The target was acetylglutamate semialdehyde dehydrogenase from Bacillaceae: MQKGFSPNEFVKADILQQYNEEEANYRIITSLSKEEKEEYSVLLGKLKRIHRKNSKSTTKEKGETLEKLVSFLIEKSTVFEIHQNIRTSSNEIDQLIAINAIGRKFKAKGYLDLKDDIILSECKNYHEKVGVTWVGKFASLMTYTESRLGLIFSYHGLAGKGWEDAIGLTKKLYLGRPKDEKLFILDFNKEDFERIEKGHNLLELIKAKTLALQTDTKFEHLITSHPAQ

The starting design was a 91-residue minibinder: MDEERRREREELRRRMEEMKREIEEAIKKSGDQELRDLADYLEFLVEKFRKSTGSGGSGSSFRTVKQQFDIFLALYNPIMREYERKERERR

Here is the predicted structure of the unmutated complex.
Amino acid sequence: MQKGFSPNEFVKADILQQYNEEEANYRIITSLSKEEKEEYSVLLGKLKRIHRKNSKSTTKEKGETLEKLVSFLIEKSTVFEIHQNIRTSSNEIDQLIAINAIGRKFKAKGYLDLKDDIILSECKNYHEKVGVTWVGKFASLMTYTESRLGLIFSYHGLAGKGWEDAIGLTKKLYLGRPKDEKLFILDFNKEDFERIEKGHNLLELIKAKTLALQTDTKFEHLITSHPAQ
Amino acid sequence: MDEERRREREELRRRMEEMKREIEEAIKKSGDQELRDLADYLEFLVEKFRKSTGSGGSGSSFRTVKQQFDIFLALYNPIMREYERKERERR
């Protein structure tokens, strides 16, 4: 026995150390590096400037700026790849996020808890909040593509609160449906982009927003205030 | 495919065309973004309907269109009522 440990206590401590090291490595590769955060902050700064009330930016410029920020974030999460403007025999998909080989490895080890290997994604460049009708259309597209997870990126977020409007529809599409028809539609807005700039990573936020939807609770209660970076 | 299913598909097609015209007229009068989004959603469903009745279309494909149309209708009805209410208040 080393230092008063029983054989079972030593095995337990060694196993926990290995998990802690793997989790730290997973967090490192899925988070923005220092250099990547600098580039991300430049992209986020531009997005904020074009959304100021006095901005003369076109709808096209707002859309391209948001898509650039989001594509950068998804690419630098390491476990994903993004495909745009995908045509299938029955659907047109604006953005498709696939889990790559590295992501599948971490999924098999339980670090990446996603039910599907395919995630639908959309960037909405509205000057105002994203309305319920568009969320309805996005949910229908998810059904036709058999995707259970969808991400909506916008500057101002989804309209409504509680069980009303766009936010309410996302709750109804999960909580109000049978298990095999439940959809996870997660919104990411300016506050989420800022959390990522401060050191949260995209996968941490996906996990927290998923759990908040499942438990009908506030997402902010499920994340730390001081991320590890 | 029996006569009852054919009648259901014809009725849905007719309803979609009528609703498309109603939404388009409302857009011309108000320019409201939610009405534009509603028109976009309906156009998406019209395309899925065409594919569900064309070659290679299956009964489960039409059932899915019908289910998604019910979701659309749950949005359409209150949105159009609110539009009509606002138009009456404008005189």

The site centered on a helical stretch of the target from V132 to Y144, flanked by loop residues S90, N91 and Y126. The binder met it with helices 2 and 3. All structures here, and all gains, losses and ties in affinity, were computed rather than measured.

Round 1 tested Y41G/L75M. On binder helix 2, Y41 lay against target T133, G136, K137 and S140, hydrogen-bonding to S140 and the G136 backbone. On helix 3, L75 touched target V132. With the starting design as the baseline, the pair lowered predicted affinity and was dropped. No reliable binding pose emerged, probably because glycine supplied neither the ring nor the hydroxyl, although L75M may have contributed.

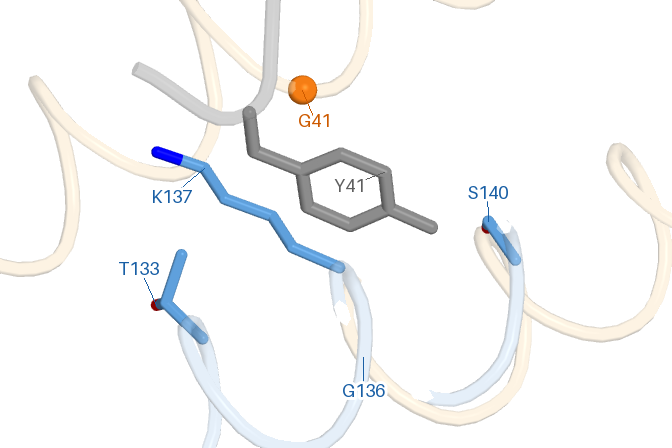
Y41G beside target T133, G136, K137 and S140, with the old side chain gray, the new orange and target residues blue. In every panel, a dashed line is a polar contact in that particular model; only those that persist from model to model count as bonds in the text.

Round 2 tested K51E/G54D on helix 2, where K51 grazed target S89 and S90 and G54 had no steady contact. Relative to the start, the modelled interaction was stronger, and this variant became the current lead. E51 packed against target S90, while D54 stayed unengaged. An acidic side chain may have suited this loop better, but neither mutation was tested alone.

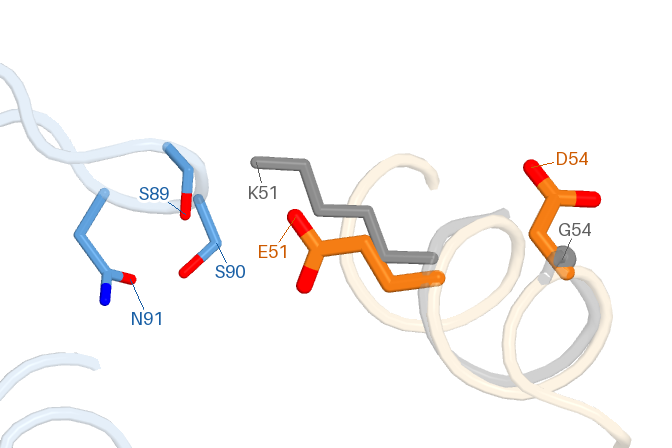
K51E/G54D with target S89, S90 and N91.

Round 3 brought K48V/S52A to helix 2. K48 hydrogen-bonded to target N91 and the S90 backbone and leaned on Y144; binder S52 had no stable partner. Predicted binding strength shrank, and the lead stood. V48 still touched Y144 but could not donate side-chain hydrogen bonds, a loss that new loop contacts from binder F44, E47 and E51 apparently did not repay.

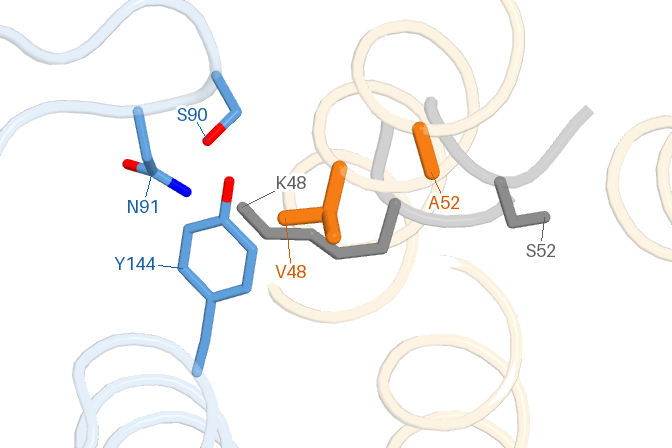
K48V/S52A with target S90, N91 and Y144.

Round 4 tried E51K/I79V. Binder E51 rested on target S90, and I79, on helix 3, brushed target T133. Relative to the current lead, the pair was predicted to disfavor complex formation strongly. It could not be placed reliably. Since the starting design had docked with K51, the charge reversal was probably not the whole explanation.

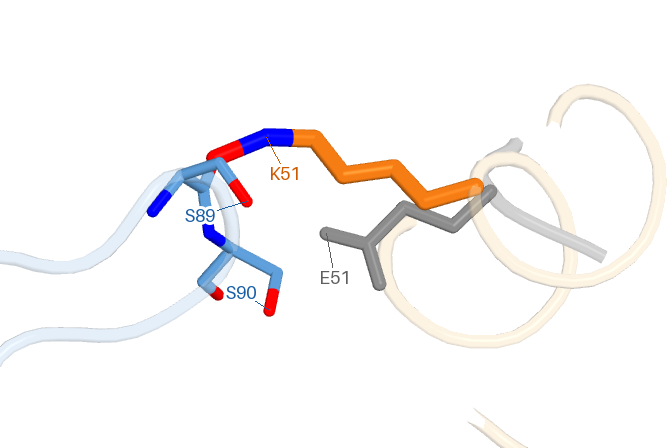
E51K near target S89 and S90.

Round 5 made E34Y/D37V on helix 2. E34 hydrogen-bonded to target T133, while D37 touched T133 and hydrogen-bonded to target Y126. The prediction classed the pair as sharply affinity-reducing. The pose was unresolved; losing both carboxylates may have undone the polar contacts at this edge.

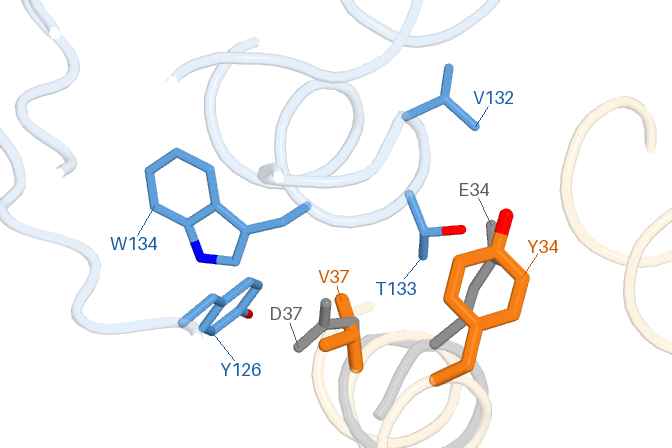
E34Y/D37V laid onto the earlier design's pose, with target Y126, V132, T133 and W134.

Round 6 combined R9I/K48V. R9, on helix 1, made no lasting contact, whereas K48 engaged target S90, N91 and Y144. Introducing the pair decreased computed affinity. V48 kept only Y144. Binder F44 gained target N91, E51 traded S90 for a hydrogen bond to Y144, and binder T64 lost Y144. As in round 3, the missing lysine hydrogen bonds were the likely cost.

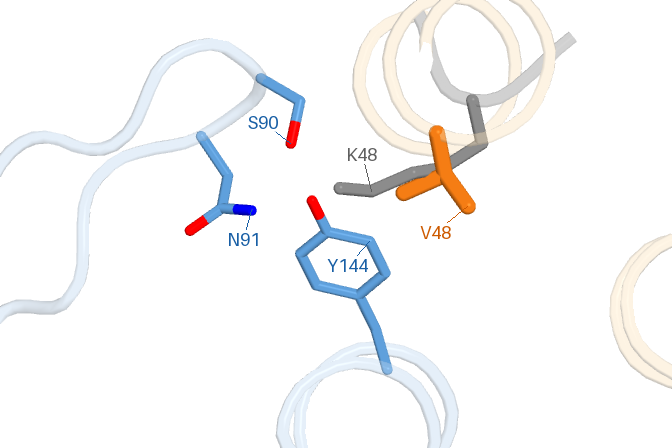
K48V with target S90, N91 and Y144.

Round 7 tested E34T/E51Y, replacing the binder glutamates that met target T133 and S90. Against the current lead, expected affinity fell steeply. No dependable pose remained to show why, though threonine's shorter reach or tyrosine's uncharged bulk could have mattered.

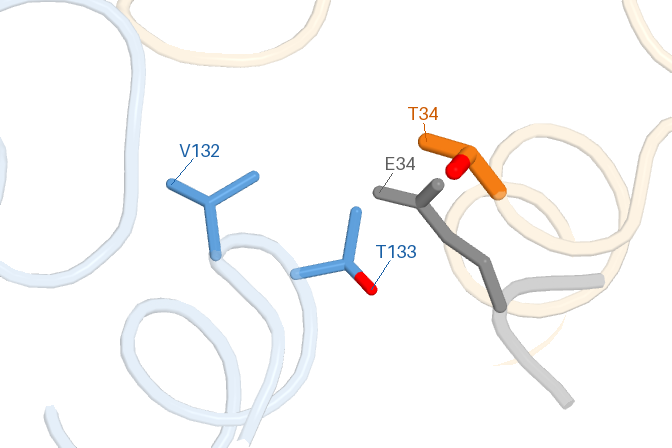
E34T beside target V132 and T133.

Round 8 tried Q33H/E51R on helix 2, where Q33 skimmed target Y126 and E51 touched target S90. The modelled interaction became much weaker, and its geometry was uncertain. Lysine, tyrosine and arginine at position 51 had now all accompanied large losses, suggesting a preference for glutamate, although each came with another mutation.

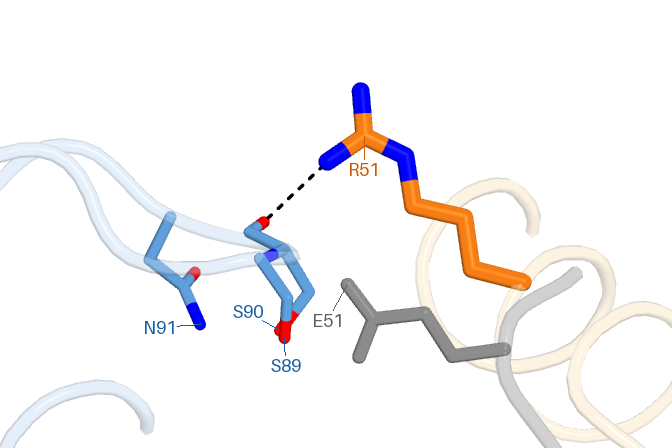
E51R near target S89, S90 and N91.

Round 9 introduced Y41I/Q68R. Binder Y41 covered target G136, K137 and S140, while Q68, on helix 3, also hydrogen-bonded to S140 and touched target Y144. Predicted binding strength shrank greatly, with no trustworthy pose. Isoleucine lacked the hydroxyl and arginine was longer than glutamine, so the hydrogen bonding around S140 was plausibly disrupted from both helices.

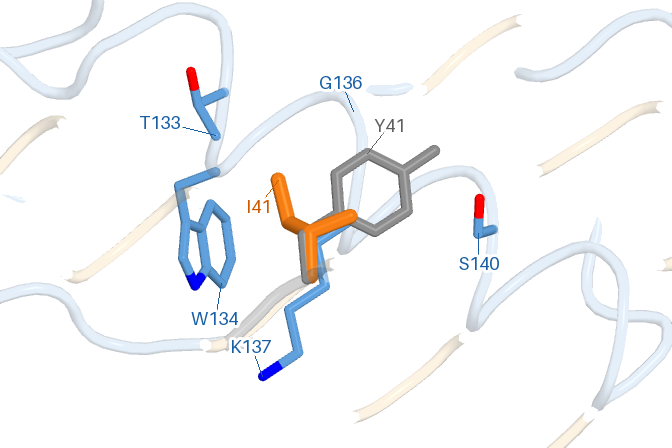
Y41I laid onto the earlier design's pose, with target T133, W134, G136, K137 and S140.

Round 10 tested M16L/A39L, on helices 1 and 2, where neither residue steadily touched the target. The pair was predicted to favor complex formation and joined K51E/G54D in the current lead. Neither leucine engaged the target, but binder D40 gained a salt bridge to target K137. Better packing within the binder may have positioned helix 2 for it.

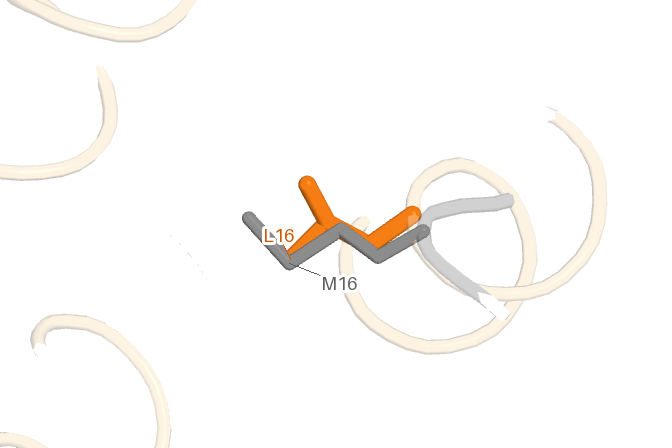
M16L, with no target residue close enough to draw.

Round 11 made R63K/Q68D on helix 3. R63 had no regular partner, while Q68 hydrogen-bonded to target S140 and packed against S140, T143 and Y144. The pair was computed to be strongly affinity-reducing. No pose was convincing; aspartate may have been too short, or its charge unwelcome, at position 68.

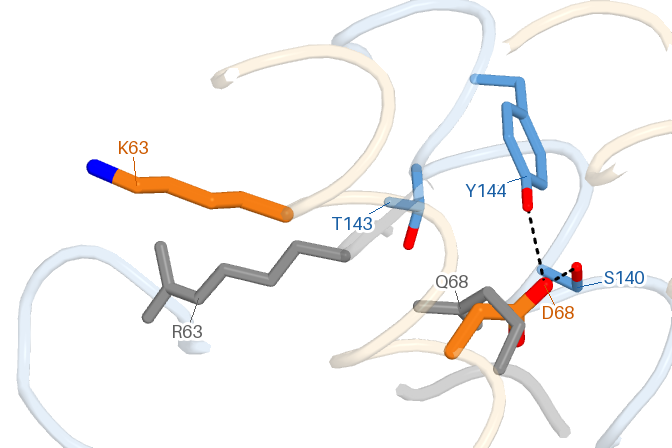
R63K/Q68D with target S140, T143 and Y144.

Round 12 tried D37N/Q68R. Binder D37 met target Y126 and T133, and Q68 met target S140, T143 and Y144. Introducing these mutations greatly decreased predicted affinity and left the placement uncertain. Arginine may have crowded the patch around S140, though neutralizing D37 could also have hurt.

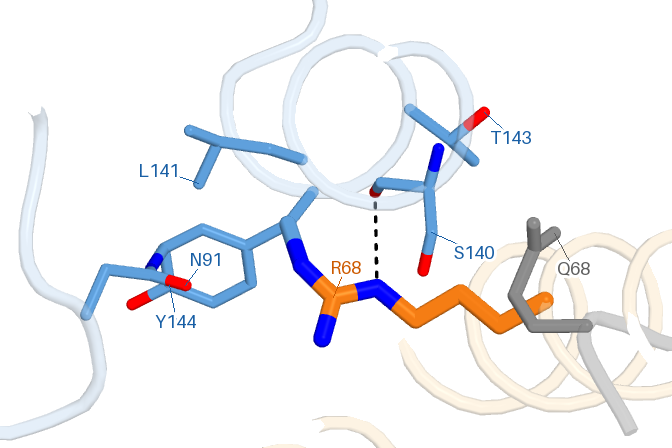
Q68R among target N91, S140, L141, T143 and Y144.

Round 13 brought G59A/I71L to helix 3. G59 had no steady contact, and I71 only grazed target R177. With the current lead as the baseline, predicted affinity rose substantially, and both mutations were kept. A59 remained unengaged, while L71 lightly touched target G136, A139, S140, L169, L173 and R177. Leucine may have fitted this partly nonpolar patch better and alanine may have steadied the helix, but such faint contacts did not fully explain the gain.

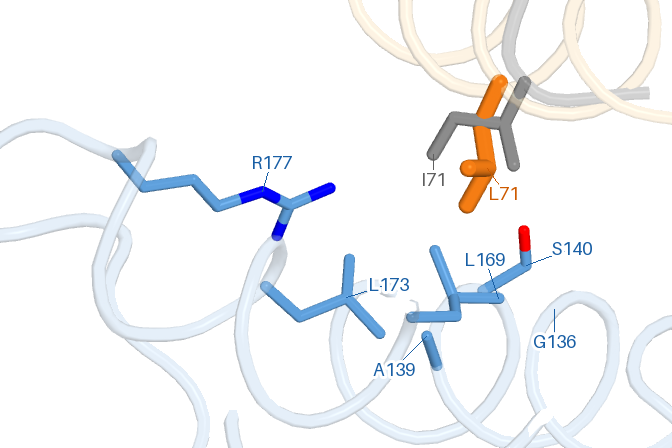
I71L with target G136, A139, S140, L169, L173 and R177.

Round 14 tested Q67R/Q68D. Binder Q67 had no lasting contact, whereas Q68 lay against target S140, T143 and Y144. Relative to the new lead, the modelled interaction was much weaker. R67 hydrogen-bonded to target T143 and formed a salt bridge with target E181, but approached the target's like-charged R177. D68 kept its hydrogen bond to S140 yet lost T143 and Y144. Lost packing, perhaps with repulsion, apparently outweighed the new bonds.

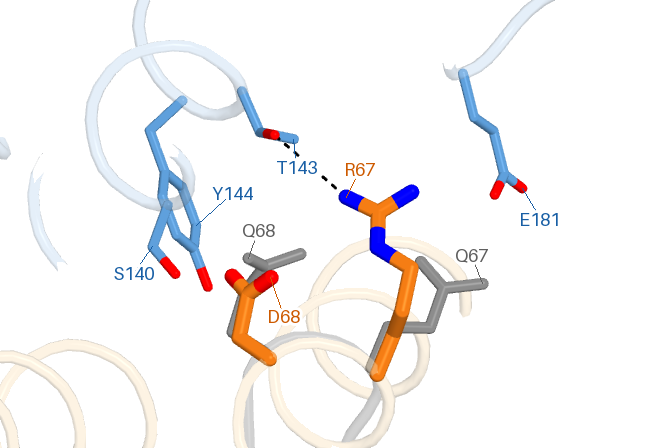
Q67R/Q68D with target S140, T143, Y144 and E181.

Round 15 combined E34Y/Y41L. By then binder E34 only brushed target V132 and T133, while Y41 retained its packing and its hydrogen bonds to target G136 and S140. Expected binding strength shrank sharply, and no reliable pose was found. Like glycine and isoleucine, leucine presumably could not replace a hydroxyl-bearing ring, although E34Y had also appeared in an earlier loss.

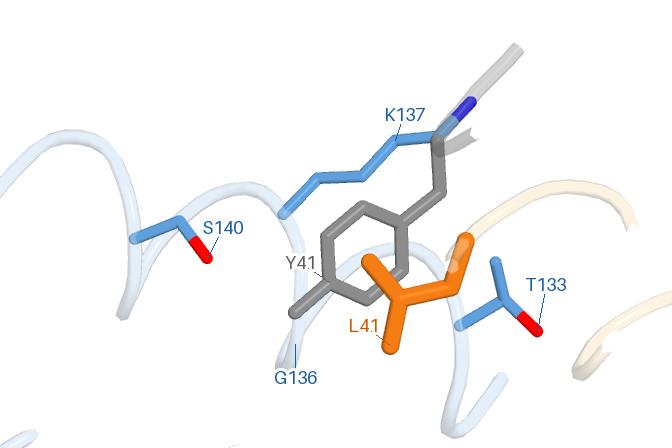
Y41L beside target T133, G136, K137 and S140.

Round 16 tried L38A/Q67R. L38, on helix 2, rested on target T133, and Q67 had no steady partner. Predicted complex formation seemed essentially unaffected, so the lead stood. A38 just grazed T133 and R67 stayed unengaged. Binder Q33 gained packing against target Y126, and binder E34 reached target G131 and hydrogen-bonded to the V132 backbone, perhaps compensating. The tie also suggested that Q68D was the main liability in round 14.

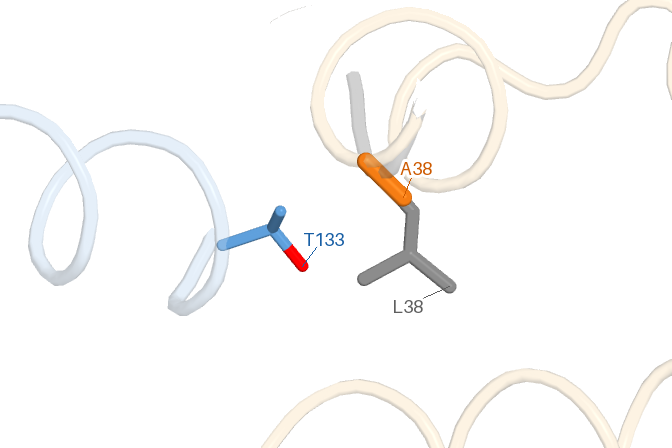
L38A beside target T133.

The best design came from round 13, carried M16L/A39L/K51E/G54D/G59A/I71L, and was predicted to bind far better than the start: MDEERRREREELRRRLEEMKREIEEAIKKSGDQELRDLLDYLEFLVEKFRESTDSGGSASSFRTVKQQFDLFLALYNPIMREYERKERERR

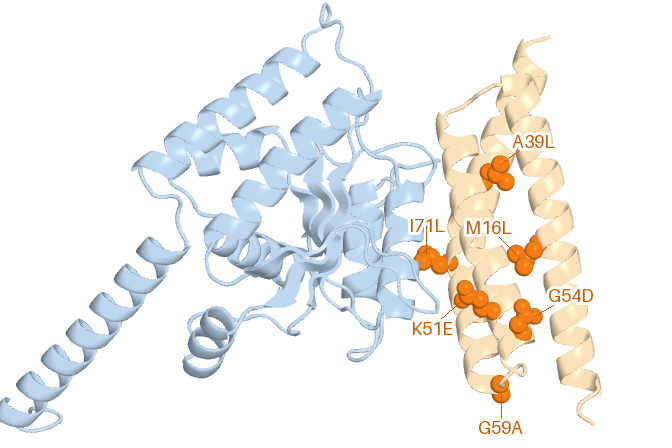
The final complex, with the target pale blue, the binder pale orange and side chains that differ from the start as orange spheres.

Overall, the predictions favored a binder that combined packing with hydrogen bonding: tyrosine at 41 and glutamine at 68 around target S140, and lysine at 48 reaching target S90 and N91. Binder F44, never mutated, supplied aromatic packing, supported by T64 on target Y144 and L75 on target V132. Acidic side chains at binder 37, 40 and 51 met target Y126, K137 and S90, respectively. Leucines at 16, 39 and 71, aspartate at 54 and alanine at 59 accompanied gains despite little or no direct contact.

The predictions argued against glycine or aliphatic residues at 41, valine at 48, aspartate or arginine at 68, and giving up the acids at 34, 37 or 51. Because every mutation came in a pair, these single-position preferences remained inferences.